A glutamate set among the hydrophobic side chains of a β-sheet marks this binding site on the Burkholderia antitoxin YwqK. The binder is a 125-residue nanobody. All structures and effects on binding described here come from computation rather than measurement.

Target sequence: MNREAPMSDLTYKSNGLTYLGATPFSGVAYSENEMGVREEETSYVDGLRCGLSREWNDDGTLVKEAMYSWDVFHGAARTWHDNGQLERDGEYEYGIALHEKLWDEQGNLLSDYVLSKDDGQYEFLEKLRQIYRGGKNVGDDESEPAQT

Starting nanobody: QVQLVESGGGLVQAGGSLRLSCAASGSVLKFLDVGWYRQAPGKQRELVAAINTRGGTKYADSVKGRFTISRGNAKNTVYLQMNSLSVEDTAVYYCAAQRFDGGLILFFEELVNYWGQGTQVTVSS

Folding the sequences together gives this model.
């Protein structure tokens, strides 16, 4: 069922899930500013951000477009400054950045990050990949989507 | 390469207060989860407090109610306010940062990308 709900109707509970009433929310959550302009649309599955999330500023300019799984970045994520300049461009798995660039409001590069084999996050990512890829399919097709 | 710089350590009397600060090169700290670790002589390093990019916080049980982690107004500095200090708080305190963006505060040593050099806090009785 494609459900839309205003974020003001949702409750984030201490178990880490977002609820509509007594039920972990699945569908698209949205918010609007005082002028009725859309501020956010975020997809949820079973109380966790999963799928596309978009945010806009008060002028209606897109300031965030990101893919989530299990309430963390999983896939591409981009954010923009209010002036429309790119702020963040990165790719993530299980919340871990594979690469990420950050810019200031003038377009100056602040950070150009690439995950290194020497980072502790690399070993942690490999463990997560083994758990979720090894548990889902004994085949060699790497196109299988990651699951929470 | 992001470099973390701690400040604010020193010698303090028991019952006193200190405020530690952490800043990052390139004004990128606002994009990072930040935590404070400490290591007393002969002890394992332990997480004391963490703050994620959304402002969520987490504390070790031993410091709850006495320590407060926060971000500065521009979010380029992270503070650890330490009140009611005791001798058991004597340690080297390290700023740690990670590139991670989640709804929950997930701050594990395996996720840390950057460590500061550490600042000594010594509490005398």
């Amino acid at each position: 069922m494609n459900r839309e709900a205003p974020m003001s109707d949702l409750t984030y509970k201490s178990n880490g899930l977002t609820y509509l009433g007594a039920t972990p929310f699945s569908g698209v959550a949205y918010s609007e500013n005082e002028m009725g302009v859309r501020e956010e649309e975020t997809s949820y599955v079973d109380g966790l951000r999963c799928g596309l999330s978009r945010e806009w500023n008060d002028d209606g300019t897109l300031v965030k477009e990101a893919m989530y799984s299990w309430d963390v970045f999983h896939g591409a994520a981009r954010t923009w400054h209010d002036n429309g300049q790119l702020e963040r461009d990165g790719e993530y798995e299980y919340g871990i950045a594979l690469h990420e660039k950050l810019w200031d409001e003038q377009g100056n590069l602040l950070s150009d990050y690439v995950l290194s084999k020497d980072d502790g996050q690399y070993e942690f990512l490999e463990k997560l990949r083994q758990i979720y890829r090894g548990g889902k399919n004994v085949g060699d097709d790497e196109s299988e989507p990651a699951q929470t | 390469q992001v470099q973390l710089v701690e400040s604010g350590g020193g010698l303090v009397q028991a019952g006193g207060s200190l405020r530690l600060s952490c800043a990052a090169s390139g004004s990128v700290l606002k994009f990072l989860d930040v935590g404070w670790y400490r290591q007393a002589p002969g002890k394992q390093r332990e997480l004391v407090a963490a703050i994620n990019t959304r402002g969520g916080t987490k504390y070790a049980d031993s410091v709850k109610g006495r320590f407060t982690i926060s971000r500065g107004n521009a979010k380029n500095t992270v503070y650890l306010q330490m009140n009611s200090l005791s001798v058991e708080d004597t340690a080297v305190y390290y700023c740690a940062a990670q590139r991670f963006d989640g709804g929950l505060i997930l701050f594990f040593e395996e996720l840390v990308n950057y460590w500061g050099q550490g600042t000594q806090v010594t509490v005398s009785s």

Numbering is sequential along each chain and follows no antibody scheme. The glutamate, target E100, pairs with R99 in the nanobody's CDR3 loop, which also reaches the target's loop at D71 and helix at Q121. CDR1 rests against target L102. Each trial modifies the incumbent, the best design so far, and is compared with it.

Trial 1 combines R99E and F100L. R99 forms a salt bridge with target E100, hydrogen-bonds to target S111 and lies against target Y113, while F100 contacts target V72 and G95. Upon these substitutions, the complex is predicted to form far less readily. No reliable pose emerges. Repulsion from target E100 is plausible, but the two effects are not separated.

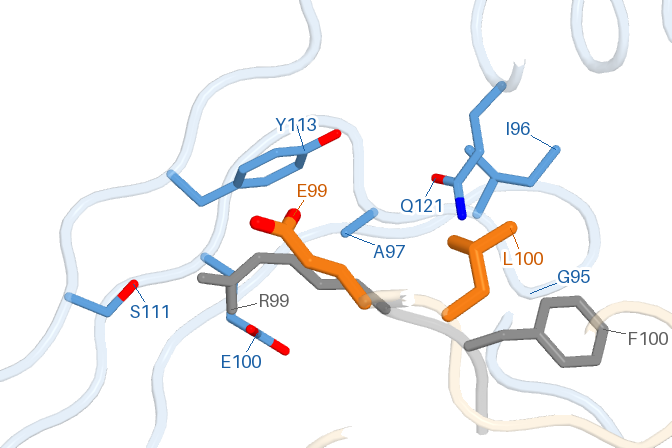
R99E and F100L laid onto the earlier pose, with old side chains gray, new ones orange, and target residues including G95, E100 and Y113 blue. Each close-up shows one of several predicted models, with close polar atoms joined by dashes; the text goes by what most predictions agree on, which may be fewer bonds.

Trial 2 makes Y114I in CDR3, where the tyrosine only grazes target Y113. The model indicates impaired binding. The variant cannot be placed with confidence, and so marginal a contact does not explain the loss.

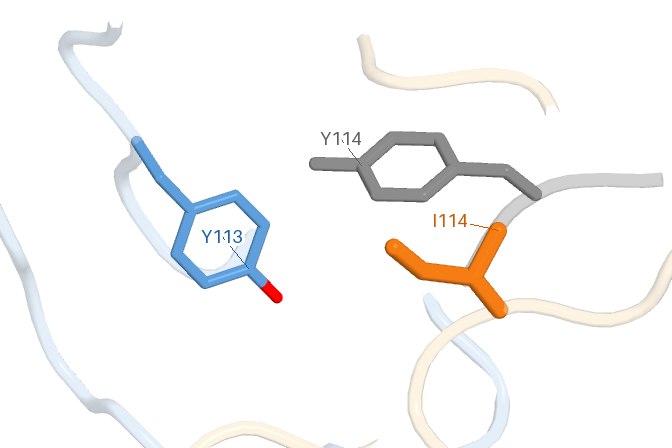
Y114I beside target Y113.

Trial 3 pairs G102P with Y114F. G102 lightly touches target R49, D71 and V72, as Y114 does target Y113. With both substitutions, the binder likely ranks far below the incumbent. Its pose is uncertain. Proline may forbid a backbone shape that glycine allows, although Y114F could also contribute.

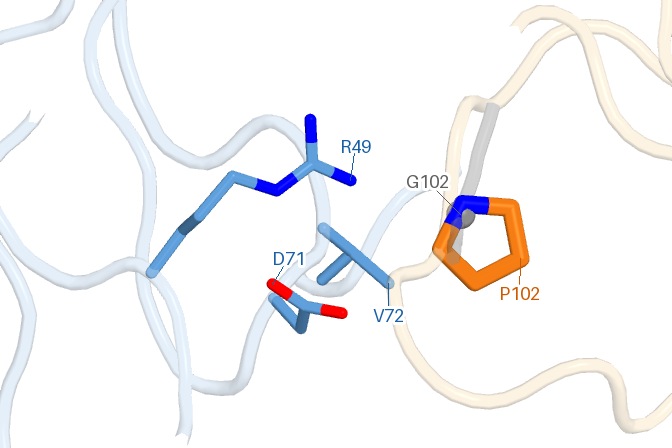
G102P near target R49, D71 and V72.

Trial 4 introduces G26A, at a CDR1 glycine that skims target L110, and R99W, at the partner of target E100. The modelled complex forms far less readily, with no dependable geometry. Loss of the salt bridge is a reasonable suspect, but G26A is not tested alone.

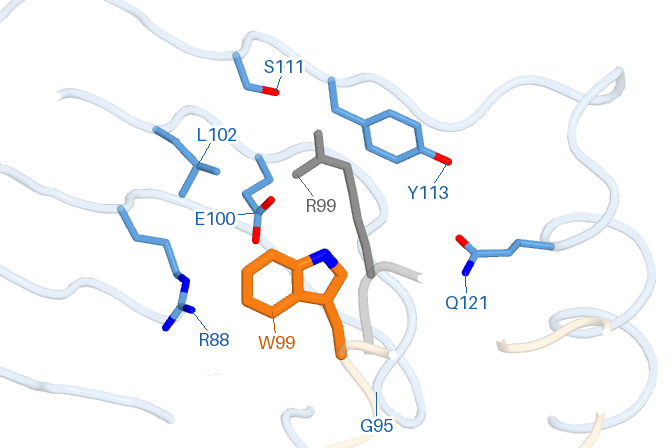
R99W among target R88, E100, S111 and Y113.

Trial 5 combines G103V with Y114W. The G103 backbone hydrogen-bonds to target D71, and Y114 sits at the edge of target Y113. The prediction is impaired binding, with the pose unresolved. A branched valine could distort the loop where it meets target D71, though either substitution may be responsible.

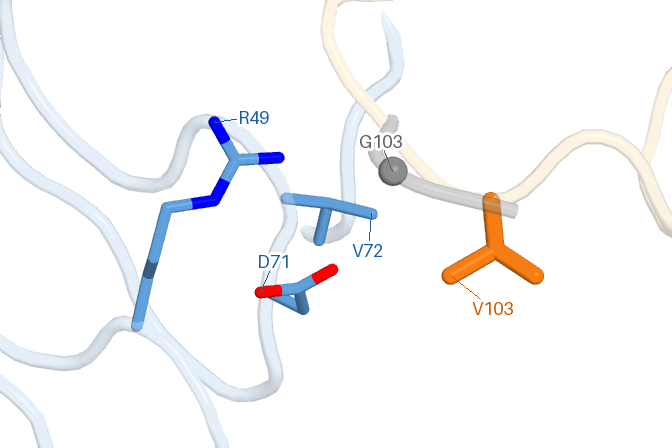
G103V near target R49, D71 and V72.

Trial 6 makes R99F alone, replacing the arginine that engages target E100, S111 and Y113. With this substitution, the binder likely ranks far below the incumbent. No trustworthy pose results. Phenylalanine could in principle pack against a tyrosine, so the loss points to arginine's charge and hydrogen bonding.

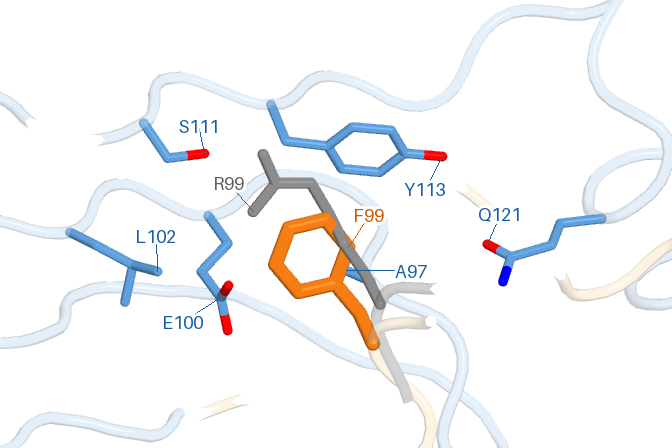
R99F facing target A97, E100, S111 and Y113.

Trial 7 exchanges the same arginine, opposite target E100, for a small hydrophobic residue through R99V. The complex is again predicted to form far less readily, and its arrangement is undefined. Neither a small nor a large nonpolar residue stands in for arginine, probably because neither complements the target's carboxylate.

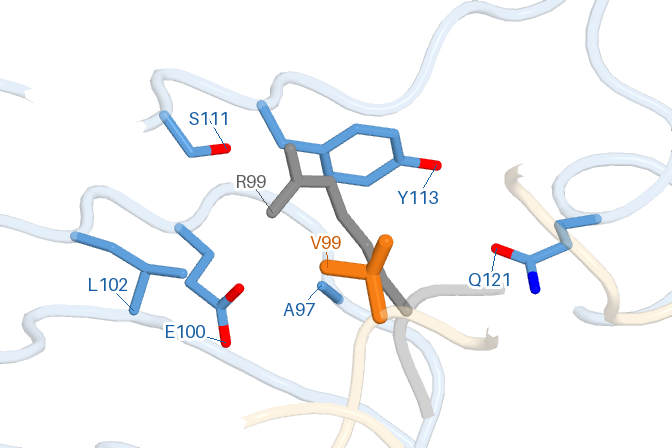
R99V facing target A97, E100, S111 and Y113.

Trial 8 makes D101E in CDR3, where the aspartate rests on target F73 and forms a salt bridge with target R88. The model indicates improved binding. E101 keeps both interactions, packs along target R88 and gains backbone hydrogen bonds with target F73 and G95. The extra methylene may let the charges pair while the main chain settles against the target. D101E is carried forward.

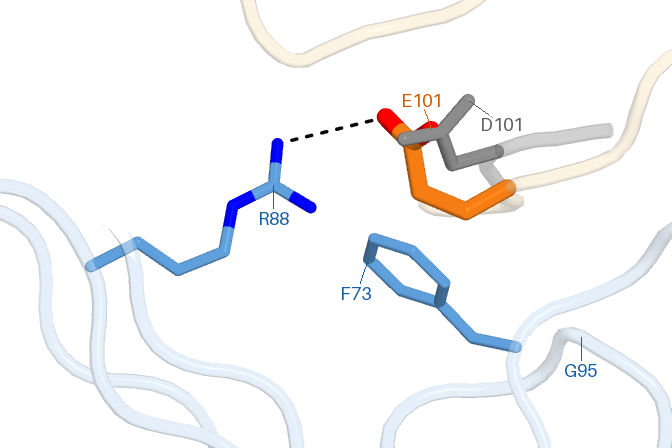
D101E with target F73, R88 and G95.

Trial 9 tests Y114W by itself, at the tyrosine bordering target Y113. With tryptophan, the binder likely ranks below the incumbent. W114 packs more fully against target Y113, and R99 gains packing with target A97 and E100. These added contacts do not account for the decline.

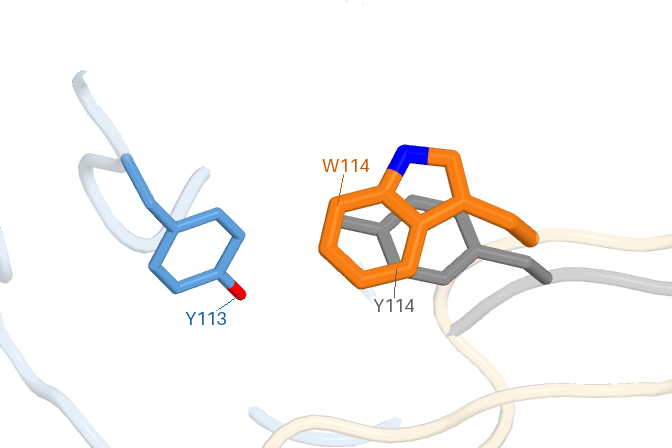
Y114W beside target Y113.

Trial 10 makes N113P, removing a CDR3 asparagine that hydrogen-bonds to target Y113 and Q121. Upon this substitution, the complex is expected to form more readily. P113 lies against target Q121 and the pose shifts. Binder E110 and L111 lose their backbone hydrogen bonds to target Q121, but F100 reaches target F124 and L128, and F108 meets target K127. Proline may stiffen the loop in a shape that favors hydrophobic packing along the helix. N113P joins D101E in the incumbent.

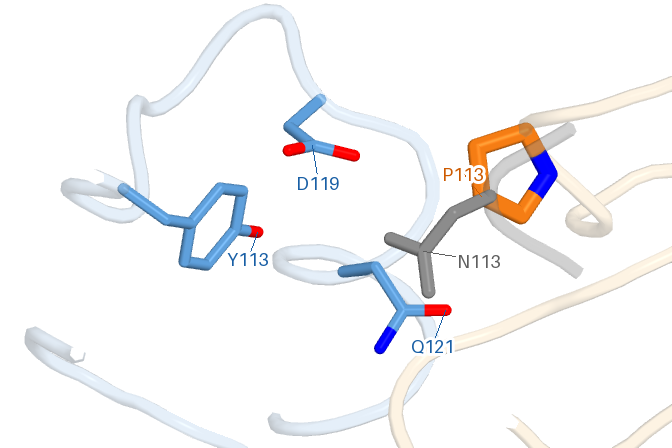
N113P with target Y113, D119 and Q121.

Trial 11 makes F31E in CDR1, where the ring lies across target E87, R88 and L102. The computed result is greatly impaired binding. E31 holds no lasting contact, and the binder shifts, bringing CDR2 against target Y12 and D71. The salt bridges from K30 to target E87 and from R99 to target E100 are lost. The ring probably helps hold the nanobody in register, a role that a carboxylate beside target E87 would fill poorly.

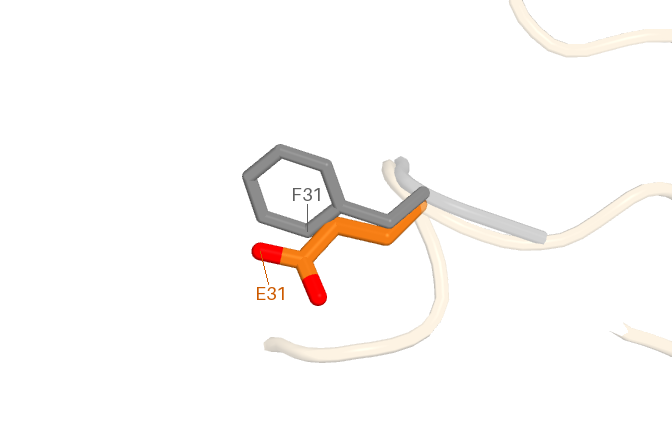
F31E with the old binder laid onto the new pose and no target residue near enough to draw.

Trial 12 makes I105F, at a CDR3 residue that just brushes target E144. With phenylalanine, the binder likely ranks below the incumbent. F105 only skirts target A146 and Q147 near the C-terminus, and these faint contacts offer no clear explanation.

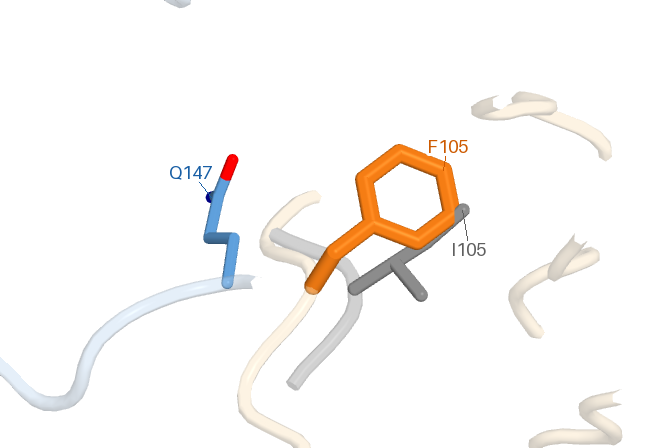
I105F near target Q147.

Trial 13 combines L104F and L111F in CDR3. L104 scarcely reaches target S143, whereas L111 sits on target E123, F124 and K127. Upon these substitutions, the modelled complex forms more readily. F104 now packs against target V72, V138 and G139, and F111 keeps the leucine's partners. The larger rings probably bury more nonpolar surface, though neither can be credited alone. Both are carried forward.

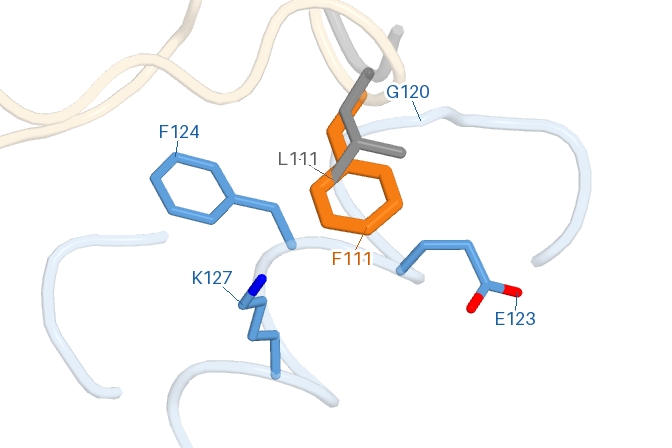
L111F against target G120, E123, F124 and K127.

Trial 14 pairs F31Y with G102Y. F31 covers target E87, R88 and L102, and G102 lies at the fringe of target R49, D71 and V72. The model indicates severely impaired binding. Y31 hydrogen-bonds to target E87 but no longer packs against target R88. Y102 contacts target V72, which binder F100 releases. Crowding of CDR3 or the cost of burying a hydroxyl at position 31 could be responsible.

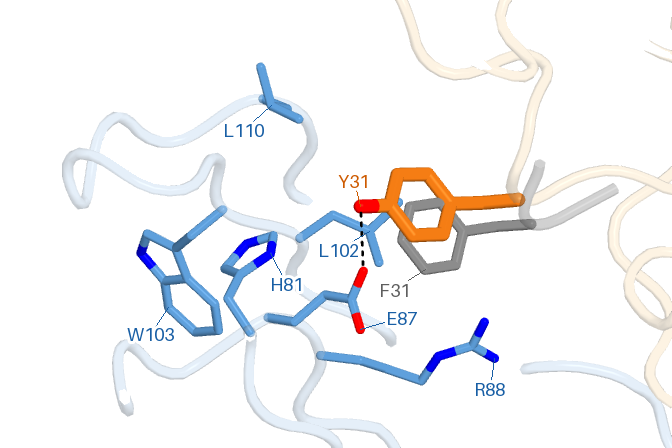
F31Y among target residues including E87, R88 and L102.

Trial 15 makes Y114A, removing the ring that grazes target Y113. With alanine, the binder likely ranks far below the incumbent. A114 has no persistent contact, and neighboring P113 comes away from target Q121. Since isoleucine and tryptophan also fare worse here, tyrosine may have the particular shape that supports the base of CDR3.

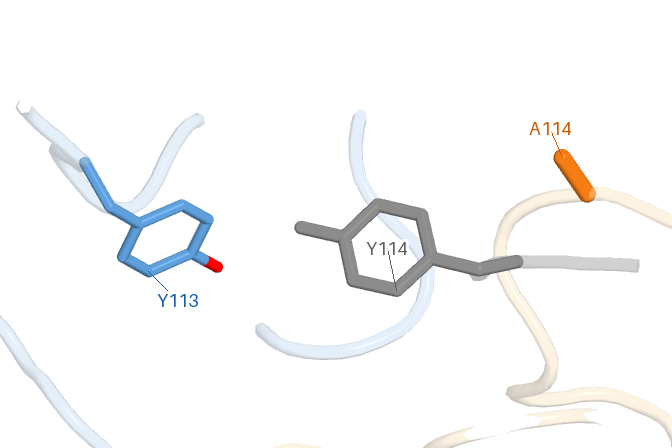
Y114A beside target Y113.

Trial 16 combines E101W and G103Y. E101 pairs with target R88 and bonds to the backbone of target F73 and G95, while G103 bonds to that of target D71. The complex is predicted to form far less readily. W101 packs among target F73, R88, Y92 and G95 and hydrogen-bonds to target E100, and Y103 meets target Y12 and D71. However, the salt bridge and the backbone bonds to target F73 and D71 disappear, and F104 leaves target V72. The added packing apparently cannot repay these losses.

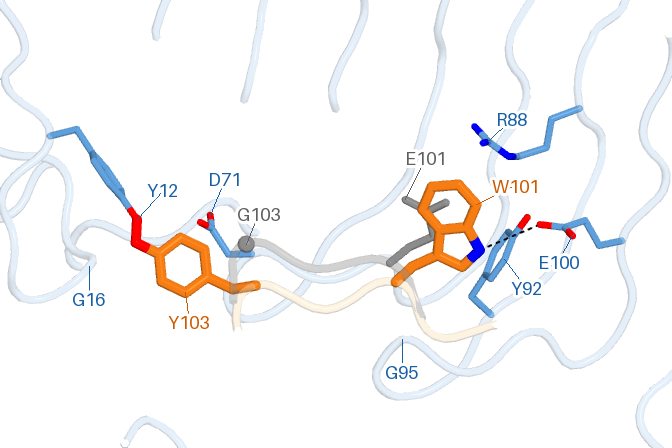
E101W and G103Y with target residues including Y12, D71, R88 and Y92.

Trial 17 makes F100P, at the binder ring that contacts target V72, G95 and F124. The prediction is strongly impaired binding, without a reliable pose. Proline removes a hydrophobic link between the target's loops and helix, and may also misdirect the adjacent R99 and E101.

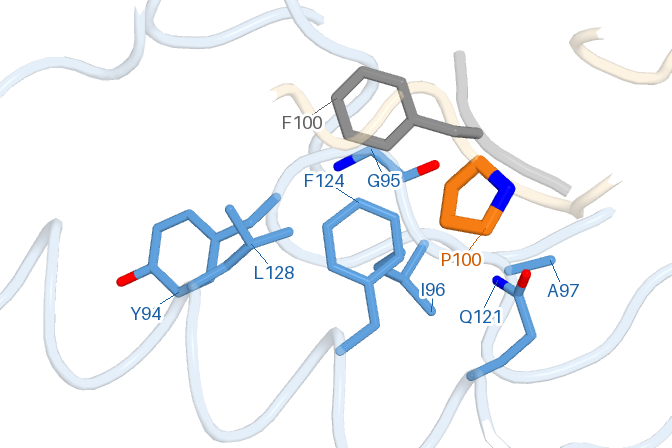
F100P laid onto the earlier pose, near target G95, I96, F124 and L128.

Trial 18 makes K30E, reversing the charge of a CDR1 lysine that forms a salt bridge with target E87. With glutamate, the binder likely ranks alongside the incumbent. E30 now sits near the like charge of target E87, so the pairing seems to matter little, perhaps because solvent screens it. The incumbent retains K30.

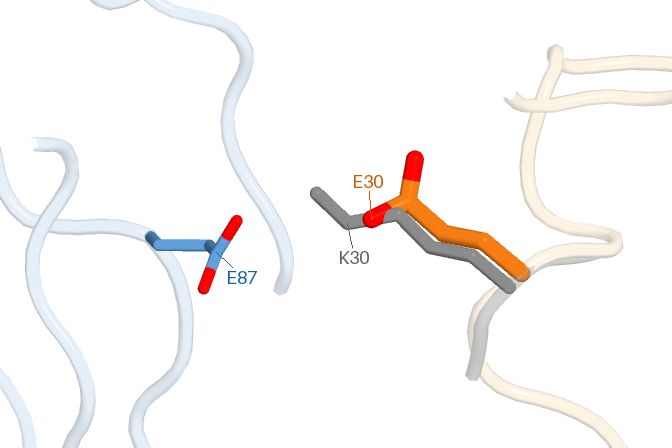
K30E beside target E87.

The best design overall is that of trial 13, carrying D101E, L104F, L111F and N113P. It is predicted to bind far better than the start, and its interface is modelled with confidence.

Final nanobody: QVQLVESGGGLVQAGGSLRLSCAASGSVLKFLDVGWYRQAPGKQRELVAAINTRGGTKYADSVKGRFTISRGNAKNTVYLQMNSLSVEDTAVYYCAAQRFEGGFILFFEEFVPYWGQGTQVTVSS

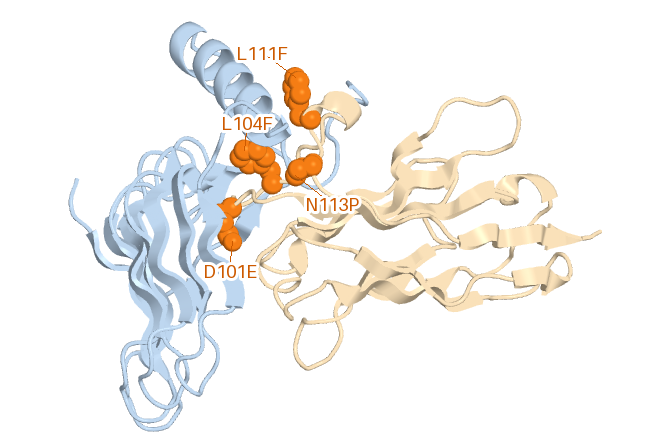
The final complex, with the target pale blue, the binder pale orange and side chains that differ from the start as orange spheres.

The predictions favor a binder that answers two opposite charges on the target's strands, with arginine at 99 for target E100 and glutamate, in preference to aspartate, at 101 for target R88. Around this polar center they favor phenylalanine at 31 against target E87, R88 and L102, and at 100 between target V72 and F124. Proline at 113 suits the approach to the target's helix, and phenylalanines at 104 and 111 are favored as a pair. Tyrosine is preferred at 114 and isoleucine at 105 despite their scant contact. Glycines at 102 and 103 are the safer choice beside target D71, although they are replaced only in combination with other substitutions, while position 30 accepts either lysine or glutamate. The predictions argue against removing the charge at 99, placing an acid at 31 or proline at 100, and trading salt bridges and backbone hydrogen bonds for aromatic bulk in the middle of CDR3.